An antibody Fv against lumazine synthase

The binder covers a mostly helical surface of 6,7-dimethyl-8-ribityllumazine synthase from an unclassified Candidatus Pelagibacter. Two helical stretches and the neighbouring strands present hydrophobic patches among lysines and asparagines. All structures and binding outcomes here come from a computer model, and none has been measured.

Target sequence: MKKNCLIVISNFYQVISNNLLKGTIKILNDNKIKYDLRIVDGCFEIPQLVNILLKRKKYSFCVVLGCIIKGQTPHFSLLSKTVINEIMQISVKYSCPIGYGIISCINKKQAIIRSSGKKNKGAEATKAAISILKNI

Starting Fv: VH: QVQLVQSGAEVKKPGSSVKVSCKASGGSFSDAATGWVRQAPGQGLEWMGVISDYFEIKDYPQRFQGRVTITADESTATAYMELRSLRSDDTAVYYCARIPLGEDFFGFYDYWGQGTLVTVSS VL: DIQMTQSPSSLSASVGDRVTITCRASDMILNNLNWYQHKPGEAPKLLIYSAKKLHTGVPSRFSGSGSGTDFTLTINNLQPEDFATYYCQQGGLTLLSFGGGTKVEIK

Predicted structure:
Amino acid sequence: MKKNCLIVISNFYQVISNNLLKGTIKILNDNKIKYDLRIVDGCFEIPQLVNILLKRKKYSFCVVLGCIIKGQTPHFSLLSKTVINEIMQISVKYSCPIGYGIISCINKKQAIIRSSGKKNKGAEATKAAISILKNI
Amino acid sequence: QVQLVQSGAEVKKPGSSVKVSCKASGGSFSDAATGWVRQAPGQGLEWMGVISDYFEIKDYPQRFQGRVTITADESTATAYMELRSLRSDDTAVYYCARIPLGEDFFGFYDYWGQGTLVTVSS
Amino acid sequence: DIQMTQSPSSLSASVGDRVTITCRASDMILNNLNWYQHKPGEAPKLLIYSAKKLHTGVPSRFSGSGSGTDFTLTINNLQPEDFATYYCQQGGLTLLSFGGGTKVEIK
């Protein structure tokens, strides 16, 4: 059975999101995994869309990507906690591994570092999701 | 008003190295990254790398990873690009360009240097 | 790395014409696509960023469209100063790439 991935990405911080996506796509291409991509404006929309799409179509796994920066995003701590909790619950609900590549950063410098090079959290999240699949 | 002023044209022999400077003025150097782009005669634009010491960014295309060194000096607001082991096909105009990283950034070059012609010939 | 395929490589047009240049990415780049104008002896100039947004001071006869992998630059009512080479760029911060360029020549 062919593996397929659902990517849901917030493009609120365009350059950060693009860097995270480059990391994810590289890992998917290296593993010859096809993907569907969906874009939302903010990280709060990500769990909502993932739930809707996983109800409609079965995916081997999902990767969620985005960035939340303290002081530029209202209710930083609440949004960050809510999104991660909801994504874990959705993953359990549908028995679908979800790579978590939404980075919660105290400033823009941290966001740039965590979305670039060896520290690219999009690539890391994608590898983690693929690793879960290998144990099913 | 942001300006990027590059060092002057150079004529080099194969096997040598060149170091091009790019001095920024009229803006915050630490709130931007510096990219390097070249254009060989009759060719398109080619990305060579990017640096920001403040944001801890330094990256190059794989084909340049053994030959290029890009550095920056925040105290003089100057970026440098050094290309070693020069070949005749390294003859090009070398540009520096600014990527703003301030409040919001969109991943484009807003200001460019005037270009530096590097000619590699015997 | 993401390859940018630009077409046509050149075109001939007259003042007043409408010209269209296309750019295709080898993988998804969202709306992170920029367009530059480059004239001989000058540095490149930004025209369009984020696929569709006009940079400050750029005439409204320039417009951009597209998202994902397929993008278009349109020049309406071509002017004498618009004869130049145009480049798309998949933007961002690292691992950038340019299309091969489109030379717009006077007919």

Heavy- and light-chain residues carry H: and L:, while target residues have no prefix. Numbering runs sequentially along each chain, not by an antibody scheme. Initially, the heavy chain lies against Lys108, Lys109, Ile112 and Ile113, and reaches Val15 and Ile16. The light chain covers the helix around Asn18 and Lys22 and extends to the strand residues Tyr35, Leu37 and Ile39. Each trial mutates the baseline, the best design so far.

The first trial combines H:Phe55Met, L:Asn31Gln and L:Gln90Trp, for a large predicted loss. In CDR-H2, methionine keeps the ring's packing on Lys109 but gives up Ile112. In CDR-L3, tryptophan trades a hydrogen bond to Lys22 for packing on Asn18. The CDR-L1 hydrogen bond from L:31 to Asn11 also goes, as does the hold of L:Asp27 on Ile25, Asn29 and Tyr35, so no single cause stands out.

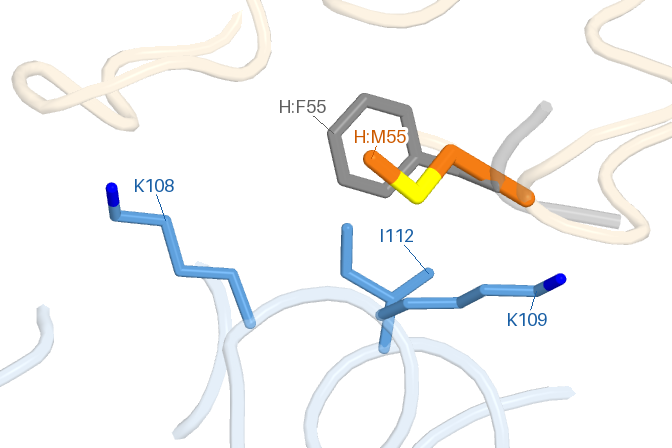
H:Phe55Met beside Lys108, Lys109 and Ile112, with the old side chain gray, the new one orange and target residues blue. In every panel, a dashed line is a polar contact in that particular model; a bond that most other predictions lack is treated as absent in the text.

With H:Phe55Ala and H:Asp104Glu, predicted binding is essentially unchanged. Alanine only grazes Lys109, Ile112 and Ile113, and H:104 in CDR-H3 loses a faint touch on Lys108. The ring's packing seems dispensable here, and the baseline stays.

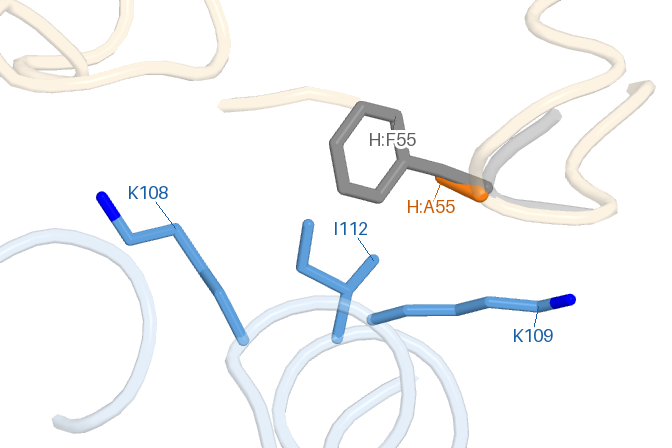
H:Phe55Ala with Lys108, Lys109 and Ile112.

Predicted affinity is lower after H:Ile57Val and L:Leu96Tyr. Valine, a carbon shorter, scarcely reaches Ile112, on which isoleucine packs, and tyrosine loses the leucine's marginal contact with Lys22. Thinner hydrophobic packing is a plausible cause.

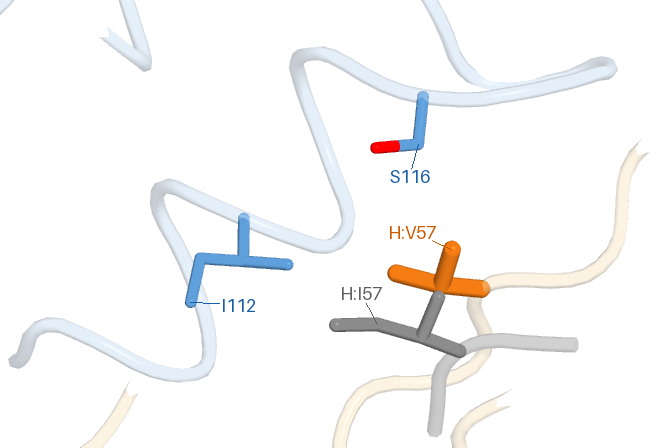
H:Ile57Val with Ile112 and Ser116.

H:Phe105Leu and L:Ile29Val leave the modelled interaction about as strong as before, and are not kept. Leucine in CDR-H3 gives up Ile16 and Lys108 but still covers Val15 and Ile112, which may be the part that matters. Either residue at L:29 just brushes Asn18.

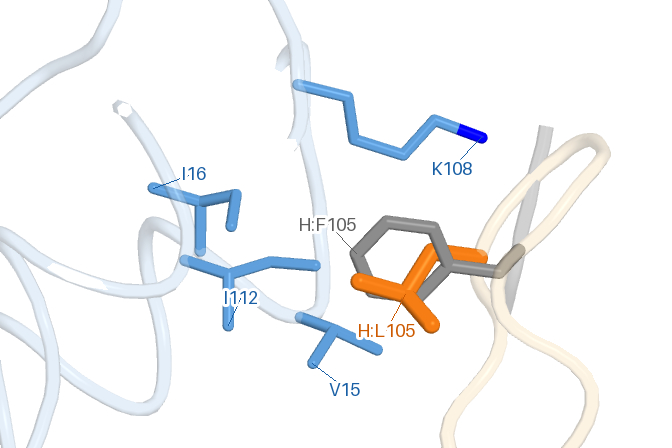
H:Phe105Leu with Val15, Ile16, Lys108 and Ile112.

L:Asn31Thr, L:Asn32Thr and L:Thr94Trp make no real difference to predicted affinity. L:31 switches its hydrogen bond from Asn11 to Gln14, while L:Thr32 adds packing on Val15 and a hydrogen bond to Asn18. Tryptophan spreads over Asn19, Lys22, Gly23, Ser116 and Asn120 and hydrogen-bonds to the Ser115 backbone. The extra contacts bring no net benefit, and the baseline stands.

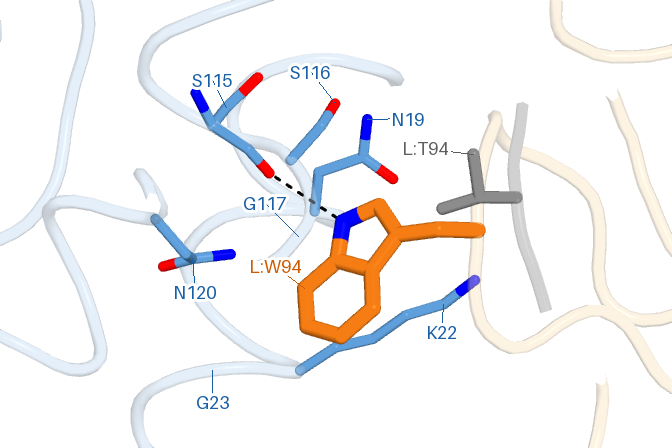
L:Thr94Trp among Asn19, Lys22, Gly23, Ser115, Ser116 and Asn120.

After H:Glu56Tyr, H:Phe106His and L:Asp27Leu, predicted binding is reduced. H:56 still packs on Ile113 and H:106 remains peripheral. Leucine keeps the contact with Ile25 but cannot accept hydrogen bonds from Asn29 and Tyr35 as the carboxylate does, making it the likeliest cause.

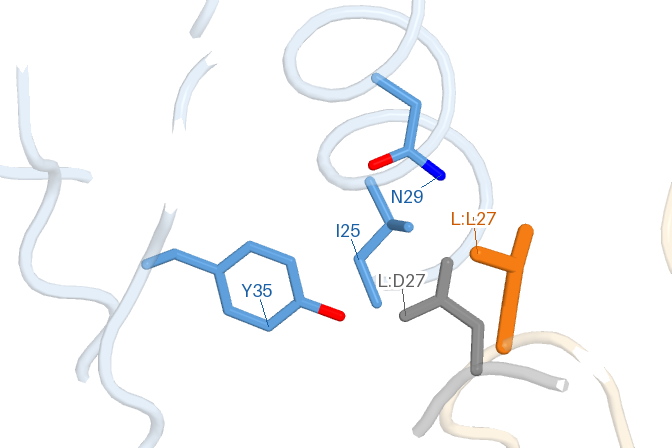
L:Asp27Leu with Ile25, Asn29 and Tyr35.

H:Phe106Leu, H:Gly107Met and L:Gln90Pro make the design far less likely to bind, by the model. Methionine gains packing on Val15, but H:106 and L:90 both leave the target, and the hydrogen bond to Lys22 disappears again. Adding proline and removing glycine could also strain the two CDR3 loops.

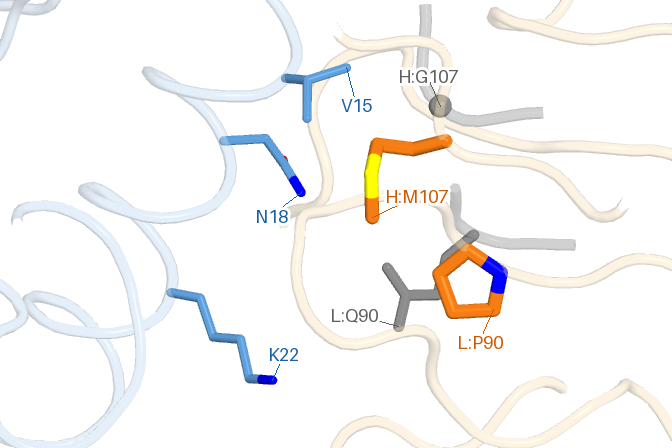
H:Gly107Met and L:Gln90Pro with Val15, Asn18 and Lys22.

L:Leu93Ile and L:Leu95Gly, both in CDR-L3, give a predicted gain. Isoleucine packs on Val15 and Ile112, which leucine only skims, while L:95 stays at the fringe of Lys22. The beta-branched side chain may fit this patch better, and glycine may help the loop settle. Both enter the baseline.

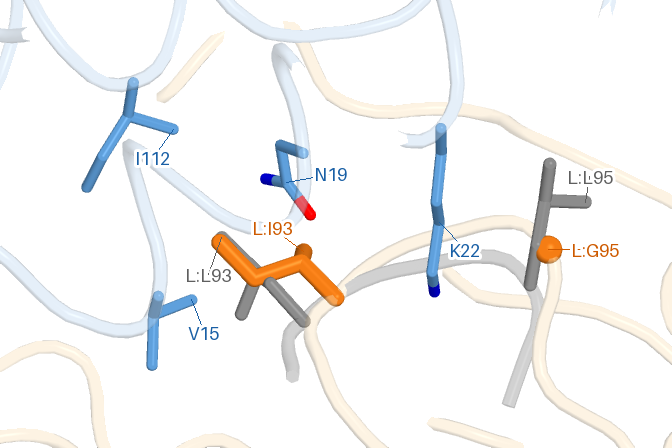
L:Leu93Ile and L:Leu95Gly with Val15, Asn19, Lys22 and Ile112.

Predicted affinity is much lower with H:Phe55Thr, H:Phe106Val and L:Asn31Ile. Threonine hardly meets Lys109 or Ile112, valine remains marginal at Val15, and isoleucine replaces the baseline's hydrogen bond to Gln14 with packing. Other heavy-chain contacts with Lys108 and Ile113 vanish too. Given the earlier alanine result, losing the H:55 ring is unlikely to be the whole explanation.

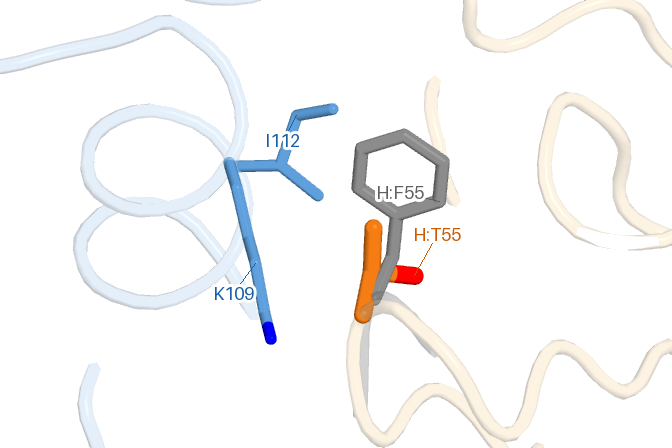
H:Phe55Thr with Lys109 and Ile112.

The modelled interaction gets stronger with H:Lys58Glu and L:Asn32Asp. Aspartate adds a hydrogen bond to the existing packing on Asn18. Nearby, L:Leu30 gains Ile9, Ser17 and a backbone hydrogen bond to Asn18, although L:Asn31 loses its bond to Gln14. H:58 has no lasting target contact, but the added negative charge may suit this lysine-rich surface. Both mutations are carried forward.

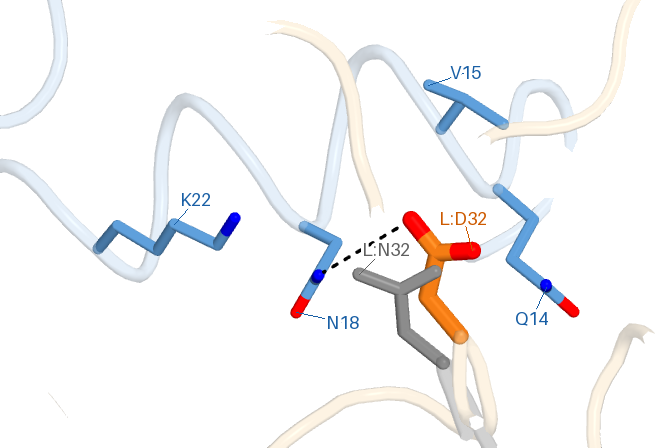
L:Asn32Asp with Gln14, Val15, Asn18 and Lys22.

On adding H:Ile99Leu, H:Phe106Tyr and L:Asp32Thr, predicted binding is improved, and all three join the baseline. The contacts do not explain why. H:99 stays off the target, H:106 still only brushes Val15, and threonine packs on Asn18 without the aspartate's hydrogen bond.

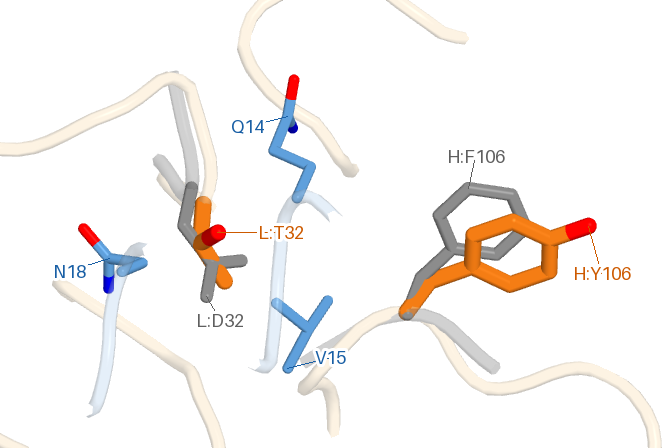
L:Asp32Thr and H:Phe106Tyr with Gln14, Val15 and Asn18.

H:Leu101Trp with L:Gln90Ile brings a steep predicted loss. Tryptophan packs on Ile112 as leucine does, but H:Phe105 loses that residue, perhaps through crowding. Isoleucine cannot supply the hydrogen bond to Lys22, and L:Asp27 and L:Met28 lose theirs to Tyr35. New contacts from L:Thr32 do not compensate.

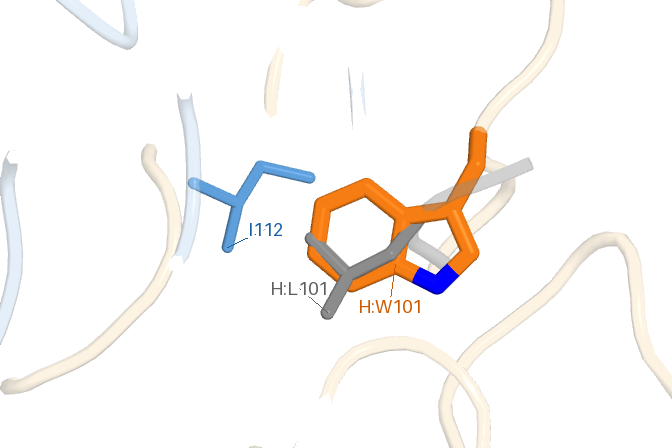
H:Leu101Trp with Ile112.

H:Phe55Glu, H:Phe105Lys and L:Met28Tyr weaken the modelled interaction. Glutamate packs on Lys109 and Ile113 without forming a salt bridge. Lysine abandons Val15, Ile16 and Ile112, a greasy patch probably ill suited to a charge. Tyrosine keeps Leu37 but loses the methionine's packing and backbone hydrogen bond at Tyr35.

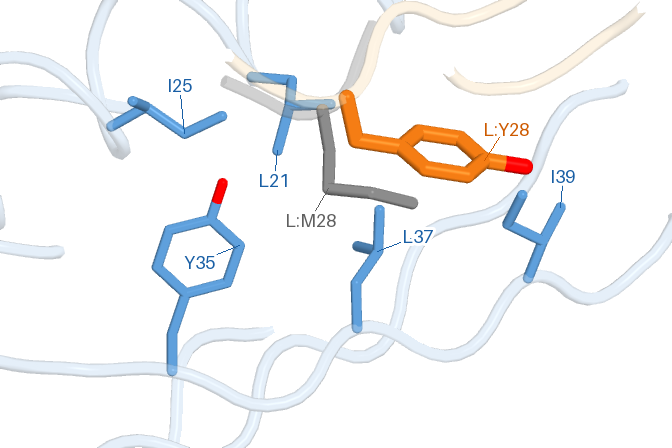
L:Met28Tyr with Leu21, Ile25, Tyr35, Leu37 and Ile39.

With L:Ile93Leu and L:Gly95Ile, predicted affinity falls sharply. Leucine still packs on Val15, Asn19 and Ile112 but lacks the baseline's backbone hydrogen bond to Asn19, while L:95 keeps its own to Lys22. CDR-H2 loses packing on Lys109, Ile112 and Ile113, suggesting that the shape of CDR-L3 affects how the whole Fv sits.

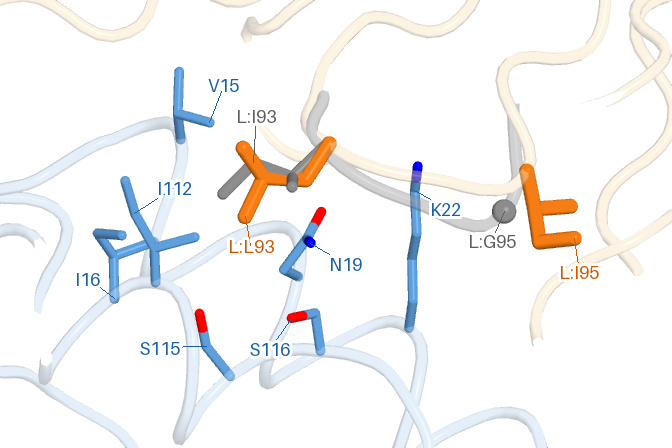
L:Ile93Leu and L:Gly95Ile with Val15, Asn19, Lys22 and Ile112.

H:Gly102Phe, H:Phe108Arg and L:Asn31Ser leave the design less likely to bind, by the model. H:102 gains a backbone hydrogen bond to Lys108, but H:Glu103 loses one, as does L:Gly95 to Lys22. L:31 remains marginal at Gln14. H:108 has no stable target contact, so any harm from arginine is probably indirect.

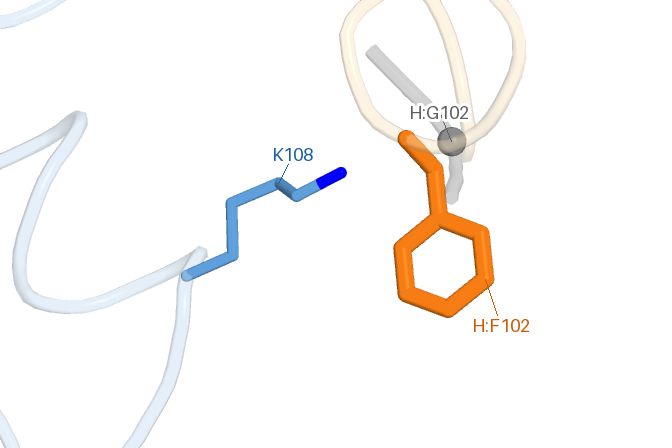
H:Gly102Phe with Lys108.

A large predicted loss follows H:Leu101Pro, L:Ile93Leu and L:Thr94Ile. Proline comes away from Ile112, and leucine only grazes Val15 and Ile112. Isoleucine packs on Asn19 and Ser116 but lacks the hydroxyl that bonds to Asn19 in this baseline. Both the hydrophobic centre and its polar border appear to suffer.

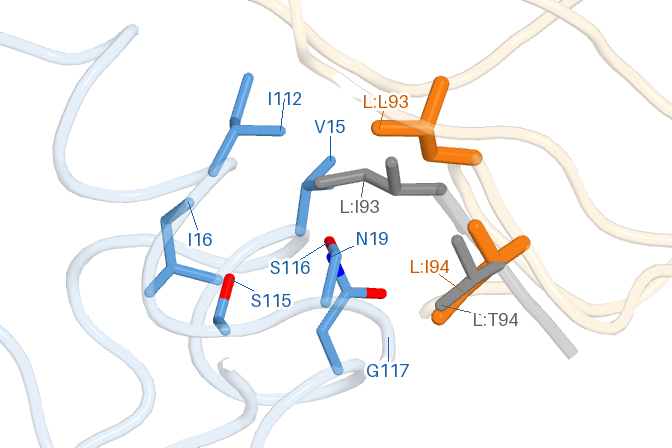
L:Thr94Ile and L:Ile93Leu with Val15, Asn19, Ile112 and Ser116.

For H:Phe55Gly with L:Thr94Val, predicted binding is reduced. Glycine loses Lys109 and Ile112. Valine, nearly threonine's shape, keeps the backbone hydrogen bond to Lys22 but cannot make the side-chain bond to Asn19. H:Glu56 gains a salt bridge to Lys109, yet H:Tyr54 loses its backbone bond there and CDR-L1 its bonds to Tyr35.

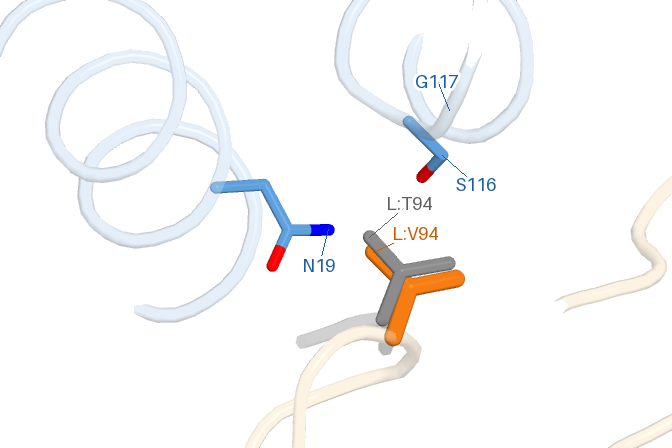
L:Thr94Val with Asn19, Ser116 and Gly117.

The best design carries H:Lys58Glu, H:Ile99Leu, H:Phe106Tyr, L:Asn32Thr, L:Leu93Ile and L:Leu95Gly. Its predicted binding is greatly improved over the start, and the model is confident in its interface.

Final Fv: VH: QVQLVQSGAEVKKPGSSVKVSCKASGGSFSDAATGWVRQAPGQGLEWMGVISDYFEIEDYPQRFQGRVTITADESTATAYMELRSLRSDDTAVYYCARLPLGEDFYGFYDYWGQGTLVTVSS VL: DIQMTQSPSSLSASVGDRVTITCRASDMILNTLNWYQHKPGEAPKLLIYSAKKLHTGVPSRFSGSGSGTDFTLTINNLQPEDFATYYCQQGGITGLSFGGGTKVEIK

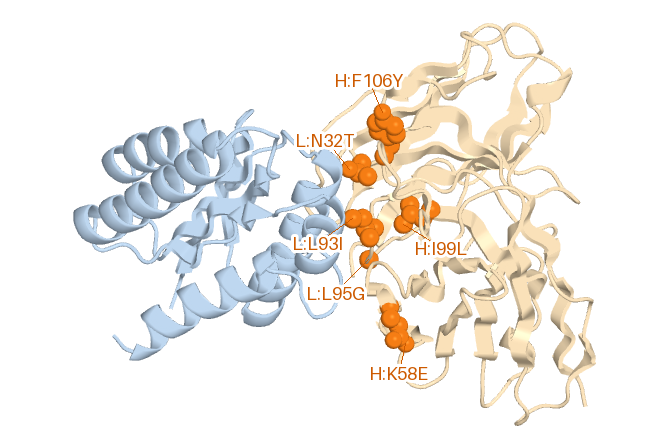
The final complex, with the target pale blue, the binder pale orange and side chains that differ from the start as orange spheres.

Since mutations always come in groups, individual preferences remain inferences. The predictions favor hydrophobic cover over Val15 and Ile112, with isoleucine at L:93, phenylalanine or leucine at H:105, and H:Ile57 and H:Leu101 alongside. L:Met28 and L:Leu30 provide similar cover toward the strands. They also favor polar partners around these patches: L:Gln90 for Lys22, L:Asp27 for Asn29 and Tyr35, and L:Thr94 for Asn19, although tryptophan at L:94 is tolerated in the starting design. A small polar residue at L:32 suits Asn18, and glycine suits L:95, where the contact is through the backbone. H:Phe55 is the safer choice beside Lys109, though alanine is tolerated once.

The predictions argue against replacing L:Gln90, where every variant tried accompanies a large loss. They also disfavor leucine at L:93, a positive charge at H:105, tryptophan or proline at H:101, and swapping the polar groups at L:27 and L:94 for aliphatic ones.